The binder covered a largely acidic surface of the enamine deaminase RidA from Alphaproteobacteria. This surface comprises an N-terminal strand and the loop after it, the end of a helix with its following turn, and part of the C-terminal tail, with several arginines among the carboxylates.

Target sequence: MTSGIPLKKTEPRAIVPDDMRDLVRDWRMSPALVSGDHVFLTGFNGCPVDGPPPADPVAQMRVAFDTVTDVLAADGLDWSSVVDMTSFHVGLRDHLEDFKAIRAEYVRQPYPAWTAIEVAGFAADGVIVELKIVARLPGRAT

Starting binder, an 81-residue helical minibinder: SSEVERMLRRIEEEGPNMSRKELSRFARREFARAMWKLKEEGLYEEAEELAEKTRRVMRYAQENPDEDGPEFLAAIERIFR

In silico complex, binder last:
């Protein structure tokens, strides 16, 4: 019943961009972890790697999406690999149309599954958005 | 391809003005943009070649975390030679 393609037997491996080593060192978490055919990203919010979140909600959204882009690219992936997204928001009802517009610049068909949800807040002041992403490694056939 | 050539030119032109940290982020974004464009144009083999070179650059960066911007830029150029 198994296809002619052998199943890979792999240990999980971390994807750690060189400017995110502090997440491993200080927080004991991987920016992304490959397990089997899937890549599990840590949550990335509106804080740039080296600064506070922008006050403008749209700018924060771009930071979050661009950071996901950076992590994917560290393993040669892009948004076409993304299969599932959960987005967490403060002020979702006020920001949803802007968020949809920004998100449309990144997501690719077939579109990822998506849940957007309002939360009471985040650990850092001023953060209004966080993205939790699962991607899939592309197949090698064709 | 012309998309990869344009990508490399941007990195070569802008990279000397960047710290190692800035260059790493800039290069990652340029690689992702180029891969996306190649896939949109149906150039899947070229996109896979770019993805492989991207992985080589990122592996190099992980193995050489203390290299400065000029050294890292030279490594990018070498990998894409």
């Amino acid at each position: 019943m198994t296809s002619g393609i052998p199943l890979k037997k792999t240990e999980p491996r971390a994807i750690v961009p060189d400017d995110m080593r502090d997440l491993v060192r200080d927080w004991r978490m991987s920016p992304a972890l490959v397990s089997g055919d899937h890549v599990f990203l840590t949550g990335f919010n509106g804080c740039p790697v080296d600064g506070p979140p922008p006050a403008d909600p749209v700018a924060q959204m771009r930071v979050a999406f661009d950071t996901v882009t950076d992590v994917l690219a560290a393993d040669g992936l892009d948004w076409s690999s993304v299969v599932d997204m959960t987005s967490f928001h403060v002020g979702l009802r006020d920001h949803l149309e802007d968020f949809k517009a920004i998100r449309a610049e990144y997501v690719r068909q077939p579109y990822p599954a998506w849940t957007a949800i309002e939360v009471a807040g985040f650990a850092a002041d001023g953060v209004i958005v966080e993205l939790k992403i699962v991607a899939r490694l592309p197949g090698r056939a064709t | 391809s012309s998309e990869v050539e344009r990508m490399l030119r941007r990195i070569e032109e802008e990279g000397p003005n960047m710290s190692r940290k800035e260059l790493s982020r800039f290069a990652r974004r340029e690689f992702a943009r180029a891969m996306w464009k190649l896939k949109e144009e149906g150039l899947y083999e070229e996109a896979e070649e770019l993805a492989e070179k991207t992985r080589r650059v990122m592996r190099y960066a992980q193995e050489n975390p203390d290299e400065d911007g000029p050294e890292f830029l030279a490594a990018i150029e070498r990998i894409f030679r």

All structures and changes in binding described here were computed, and none was measured. Each variant was made from, and compared with, the best design so far, called the incumbent. The starting binder could not be placed reliably on the target.

## Variant 1

R28Q/R29N/P65E lowered predicted affinity. It removed two arginines from binder helix 2 and added a glutamate to a loop. Neither design had a dependable pose, although losing positive charge plausibly hurts against an acidic surface.

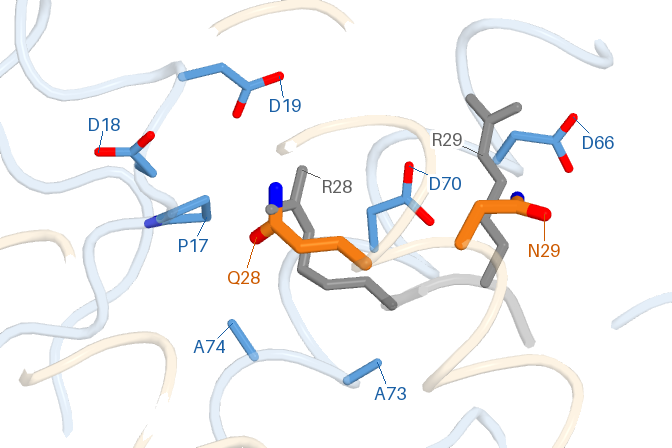
Binder mutations R28Q and R29N near target D19, D70 and A74, with old side chains in gray, new ones in orange and target residues in blue. Dashes in these pictures mark polar contacts in a single prediction; the text goes by what most predictions agree on, which may be fewer bonds.

## Variant 2

R6K/S24D/M35R also gave lower predicted affinity. The mutations exchanged one base for another in helix 1 and added two opposite charges to helix 2. Placement remained uncertain, so contacts offered no explanation.

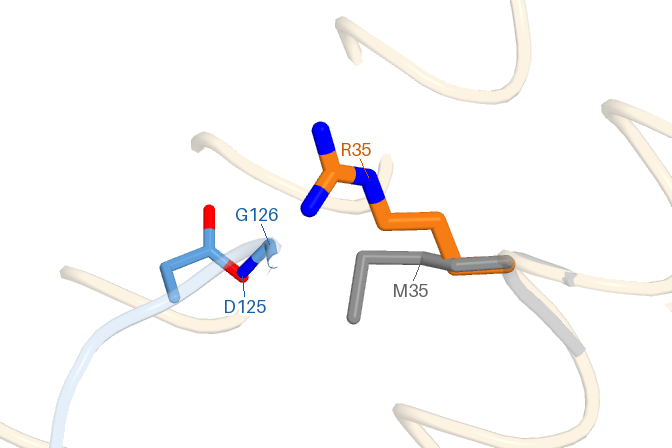
M35R near target D125 and G126, with the old binder superposed on the new pose.

## Variant 3

With S24D alone, predicted affinity was lower. An extra carboxylate on helix 2 might be repelled by the acidic surface, but no reliable complex was available to support that reading.

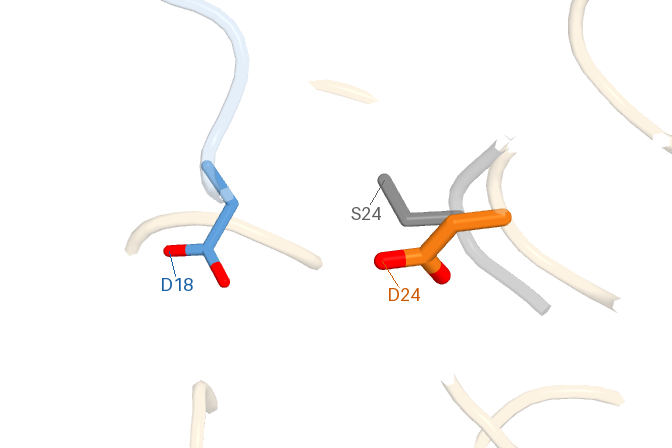
S24D beside target D18.

## Variant 4

T54I/A75E raised predicted affinity and became the incumbent. The binder now had a defined pose, with I54 in helix 3 resting against target G76, while E75 in helix 4 made no persistent contact. Glycine leaves backbone exposed for a nonpolar side chain to cover, making I54 the likelier contributor, though it was not tested alone.

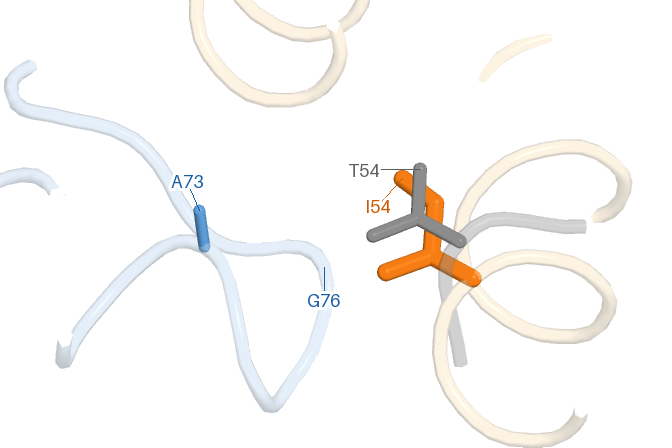
T54I with target A73 and G76.

## Variant 5

S24D, applied to the new incumbent, lowered predicted affinity. Binder S24 had hydrogen-bonded to target D18, and with aspartate the pose became uncertain. In this background, replacing a hydroxyl donor with a carboxylate probably set two acids against each other.

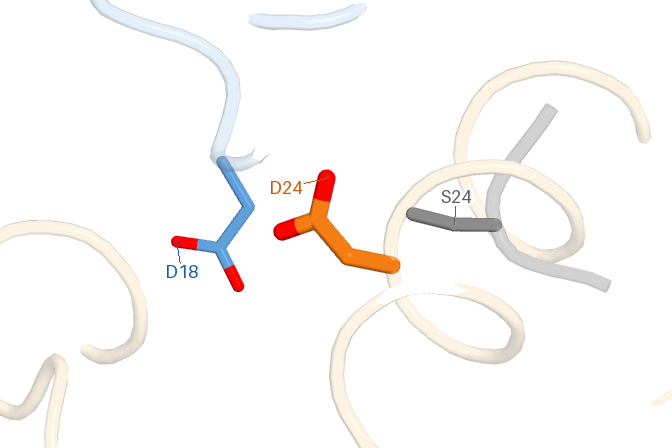
Binder position 24, mutated from serine to aspartate, and target D18.

## Variant 6

Predicted affinity was much higher with R20K/S24D/E48F, and all three mutations were carried forward. In helix 2, K20 kept the salt bridge to target D18 and also lay against that residue, though near target R21. D24 now contacted D18 and hydrogen-bonded to its backbone, despite the nearby target D19. In helix 3, F48 lay against target R140 and A141, where glutamate had made no lasting contact.

Binder A61 gained a backbone hydrogen bond to target R21, and binder Q62 bonded to the backbone of target A14. Binder R25 lost its salt bridge to target D50, and binder R28 and A61 lost their contacts with D18. The interface had evidently rearranged, which may explain why D24 was now tolerated.

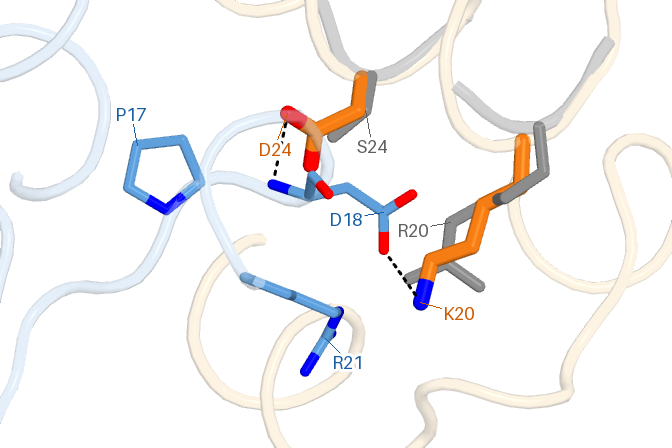
R20K and S24D with target P17, D18 and R21, the old binder superposed on the new pose.

## Variant 7

Predicted affinity was much lower with K20R/W36M/F48E, and the binder could no longer be placed reliably. The variant reversed two of the preceding mutations and removed W36, which had rested against target R108. Losing two aromatic rings beside target arginines may have contributed, but their effects could not be separated from that of K20R.

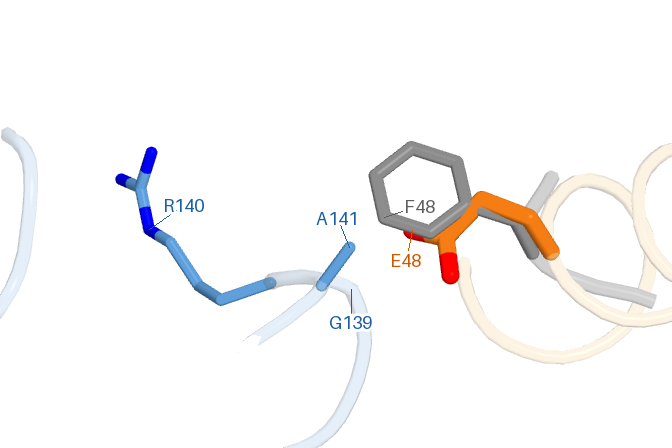
F48E near target G139, R140 and A141.

## Variant 8

A32R/R55K sharply lowered predicted affinity and left the pose undefined. Binder A32 had only grazed target A73, whereas R55 had contacted target D75 and hydrogen-bonded to its backbone. Arginine may be too large for position 32, and lysine may not reproduce the bonding of a guanidinium group.

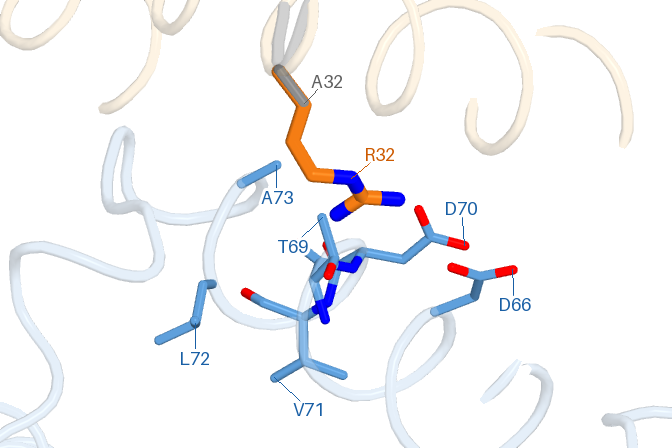
A32R near target T69, D70 and A73, with the variant superposed on the earlier pose.

## Variant 9

K21Q/R25E/R29E produced a large drop in predicted affinity, with no dependable pose. On helix 2, K21 had lain against target D19, while R25 and R29 had formed salt bridges to target D19 and D70, respectively. Neutralizing one base and reversing two probably turned attraction into repulsion.

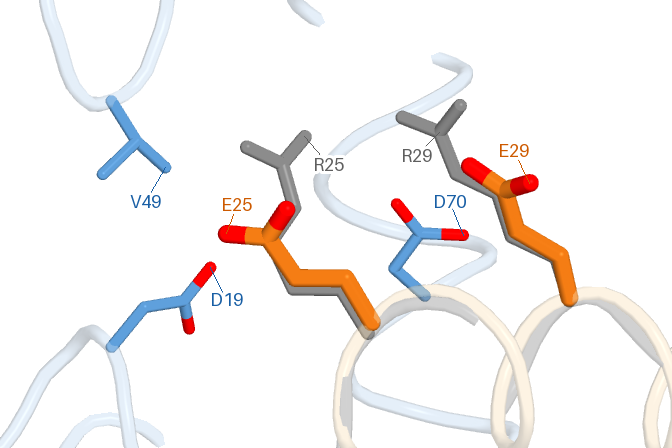
R25E and R29E near target D19, V49 and D70, with the variant superposed on the earlier pose.

## Variant 10

M35L gave higher predicted affinity and was retained. Methionine in helix 2 had only brushed target G76 and D78, whereas leucine sat firmly against G76. The branched, less flexible side chain appeared to cover this exposed turn better, alongside binder I54.

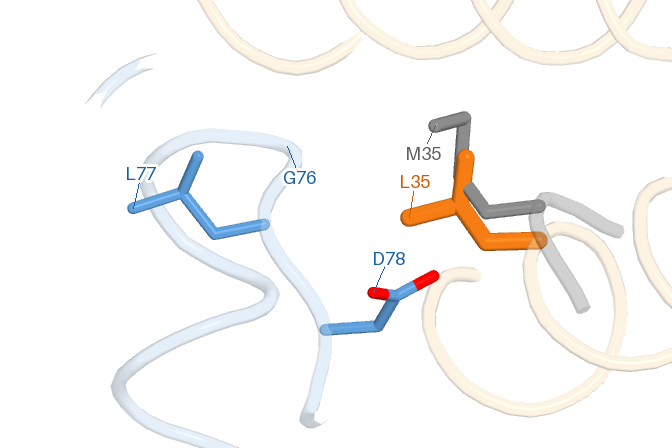
M35L with target G76, L77 and D78.

## Variant 11

For R28W/R55S/R59W, predicted affinity was far lower and placement was uncertain. Binder R28 had spanned target P17, D70 and A74 while forming a salt bridge to D19, and R55 had bonded to the backbone of target D75. Losing these contacts probably outweighed any relief from removing R59, which lay near the similarly charged target R13.

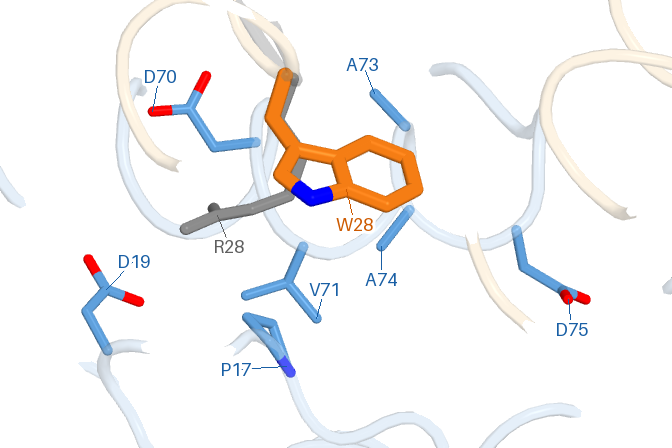
R28W near target P17, D19, D70 and A74, with the variant superposed on the earlier pose.

## Variant 12

Y44D/A51G, both in helix 3, raised predicted affinity and replaced the incumbent. Position 44 made no persistent contact before or after. A51 had rested against target G76, while glycine only skimmed D75 and G76. Elsewhere, binder F48 gained contact with target P138, and binder R55 formed a salt bridge to D75 while approaching target R13. Removing the methyl group may have let the helix settle differently, although neither mutation was isolated.

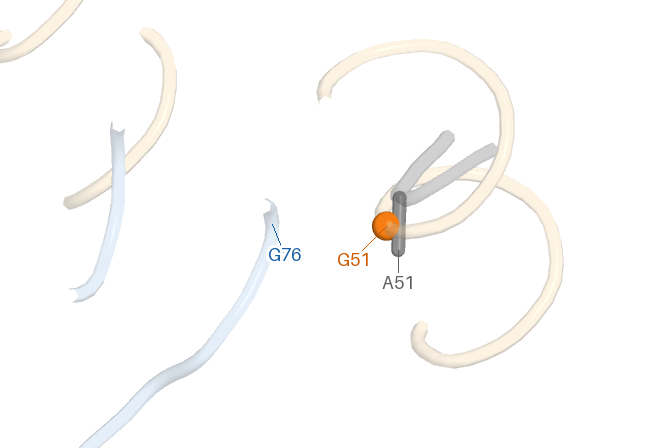
A51G beside target G76.

## Variant 13

K20Y/R28P/K39N made predicted affinity much lower, and no reliable pose remained. Binder K20, R28 and K39 had formed salt bridges to target D18, D19 and D78, respectively, and K39 had also hydrogen-bonded to target S80. All three charges were removed, and proline probably distorted helix 2 as well.

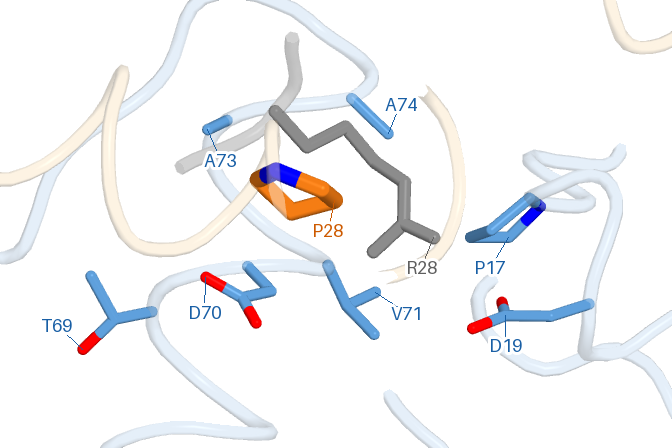
R28P near target P17, D19 and A74, with the variant superposed on the earlier pose.

## Variant 14

Much lower predicted affinity followed D24N/K39Y/E49D. Binder N24 still touched target D18 but lacked the backbone hydrogen bond. Y39 lay against target D78 without lysine's salt bridge or its bond to target S80. These losses apparently outweighed a new salt bridge from binder D49 to target R140 and a new contact between binder K21 and D18.

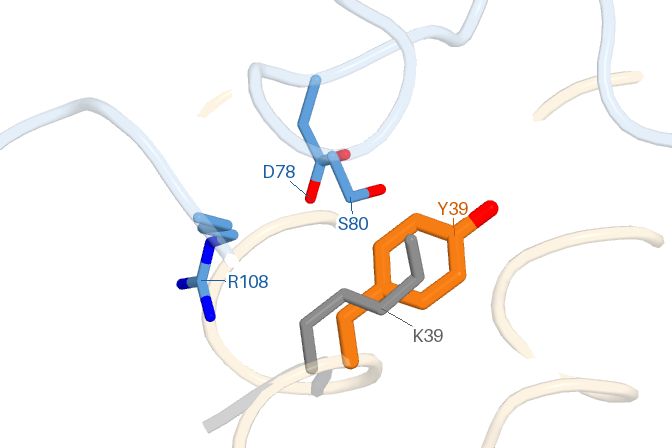
K39Y with target D78, S80 and R108.

## Variant 15

K20R/W36M lowered predicted affinity substantially, even with F48 in place. Binder R20 lost lysine's contact and salt bridge with target D18 but stayed near the positive target R21. M36 made only marginal contact with target R108, where tryptophan had fitted closely. Binder P65 gained contact with R21, and binder R25 lacked a salt bridge to target D50 that had reappeared in the incumbent. Either mutation could have been responsible.

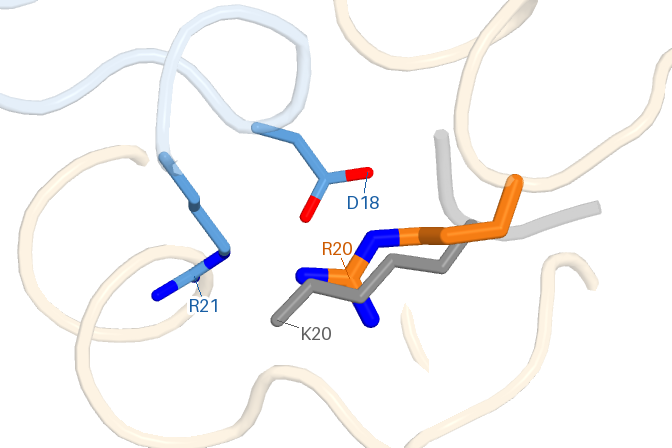
K20R with target D18 and R21.

## Variant 16

W36K/E40D/E63D gave higher predicted affinity and became the incumbent. Binder K36 gave up tryptophan's contact with target R108 and placed a positive charge near it. However, D40, one helical turn away, formed a salt bridge to R108, which glutamate had scarcely reached. D63 in helix 3, like E63, made no lasting contact. The new bridge may have compensated, and the dispensability of W36 here suggested that K20R had contributed to the preceding loss.

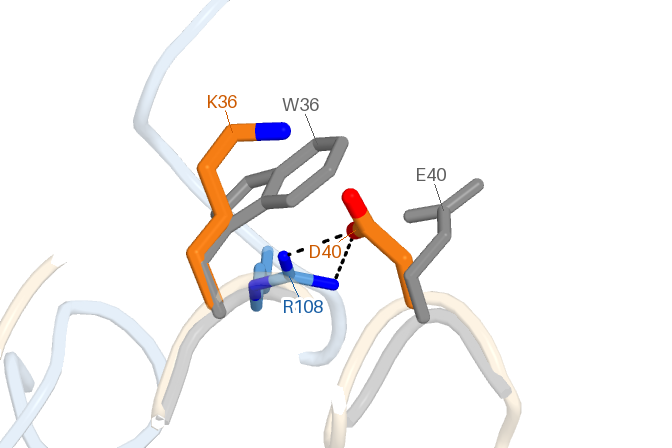
W36K and E40D with target R108.

## Variant 17

Predicted affinity fell steeply with L35V/I54N. Both original binder residues had covered target G76. The shorter V35 contacted target D78 instead, the polar N54 hardly reached G76, and binder R25 lost its salt bridge to target D50. Uncovering the glycine from both helices was the likely cause.

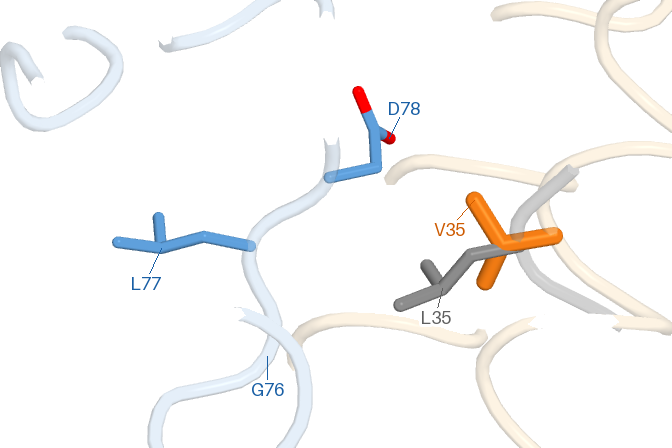
L35V with target G76, L77 and D78.

## Variant 18

D40E/R59Q lowered predicted affinity. Binder E40 kept the salt bridge to target R108, but Q59 only grazed target R13, against which R59 had lain despite their matching charges. Binder K39 also lost its close packing with target D78. Arginines can stack on one another, so the lost packing may have mattered more than the relieved repulsion.

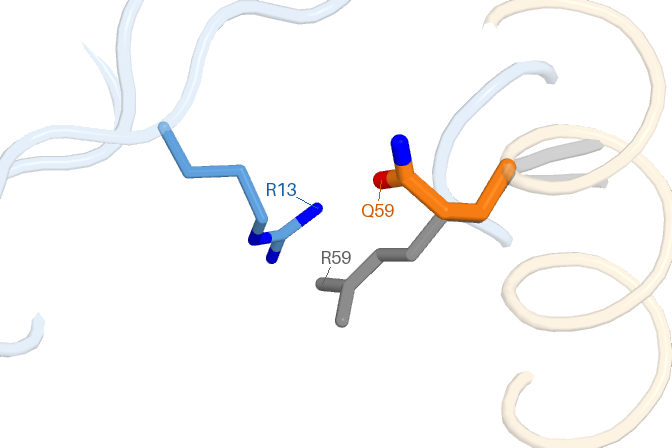
R59Q beside target R13.

## Variant 19

With A32V, predicted affinity was lower. Alanine had lightly touched target T69 and A73, and valine made fuller contact with T69. However, binder R29 lost its salt bridge to target D70, and binder R59 lost its packing with target R13. The added bulk probably displaced the binder, consistent with the earlier result for the variant containing A32R.

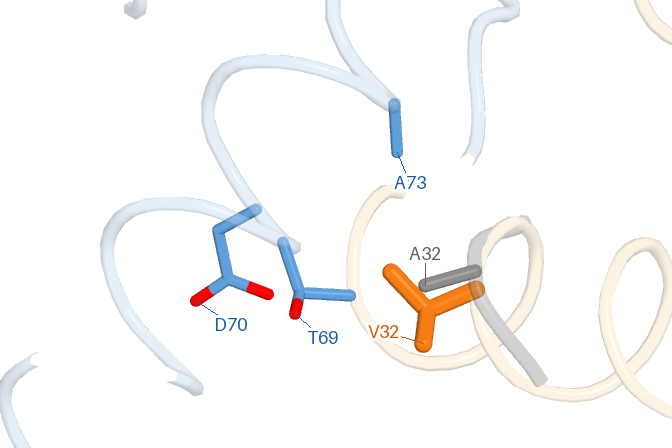
A32V with target T69, D70 and A73.

## The resulting design

The best design was variant 16, which had a well-defined modelled interface and much higher predicted affinity than the starting binder.

Its sequence: SSEVERMLRRIEEEGPNMSKKELDRFARREFARALKKLKDEGLDEEAFELGEKIRRVMRYAQDNPDEDGPEFLAEIERIFR

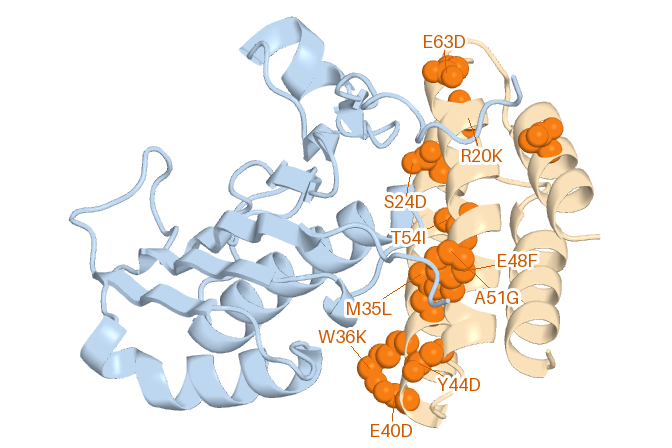
The final complex, with the target in pale blue, the binder in pale orange and side chains that differ from the start as orange spheres.

## What the target favors

The predictions favored a basic face on binder helix 2, matched to the target's aspartates: K20 to D18, K21 and R28 to D19, R25 to D19 and D50, R29 to D70, and K39 to D78 and S80. Acidic residues fitted at particular places, with binder D40 pairing with target R108 and binder D24 bonding to the backbone of D18. S24D alone was unfavorable and was retained only alongside R20K and E48F.

Nonpolar contact centered on target G76, covered by binder L35 and I54, with leucine preferred to methionine at position 35. On helix 3, the favored design also placed aromatic F48 against target P138 and R140, M58 against A74, R55 at D75 and R59 against R13, while Q62 hydrogen-bonded to the backbone of target A14 and V16. Small residues suited binder positions 32 and 51.

The predictions disfavored removing or reversing the basic residues that pair with target aspartates, putting proline in helix 2, enlarging position 32, and placing shorter or polar side chains over G76. Most of these preferences came from combined mutations, so they are firmer as a pattern than at any single position.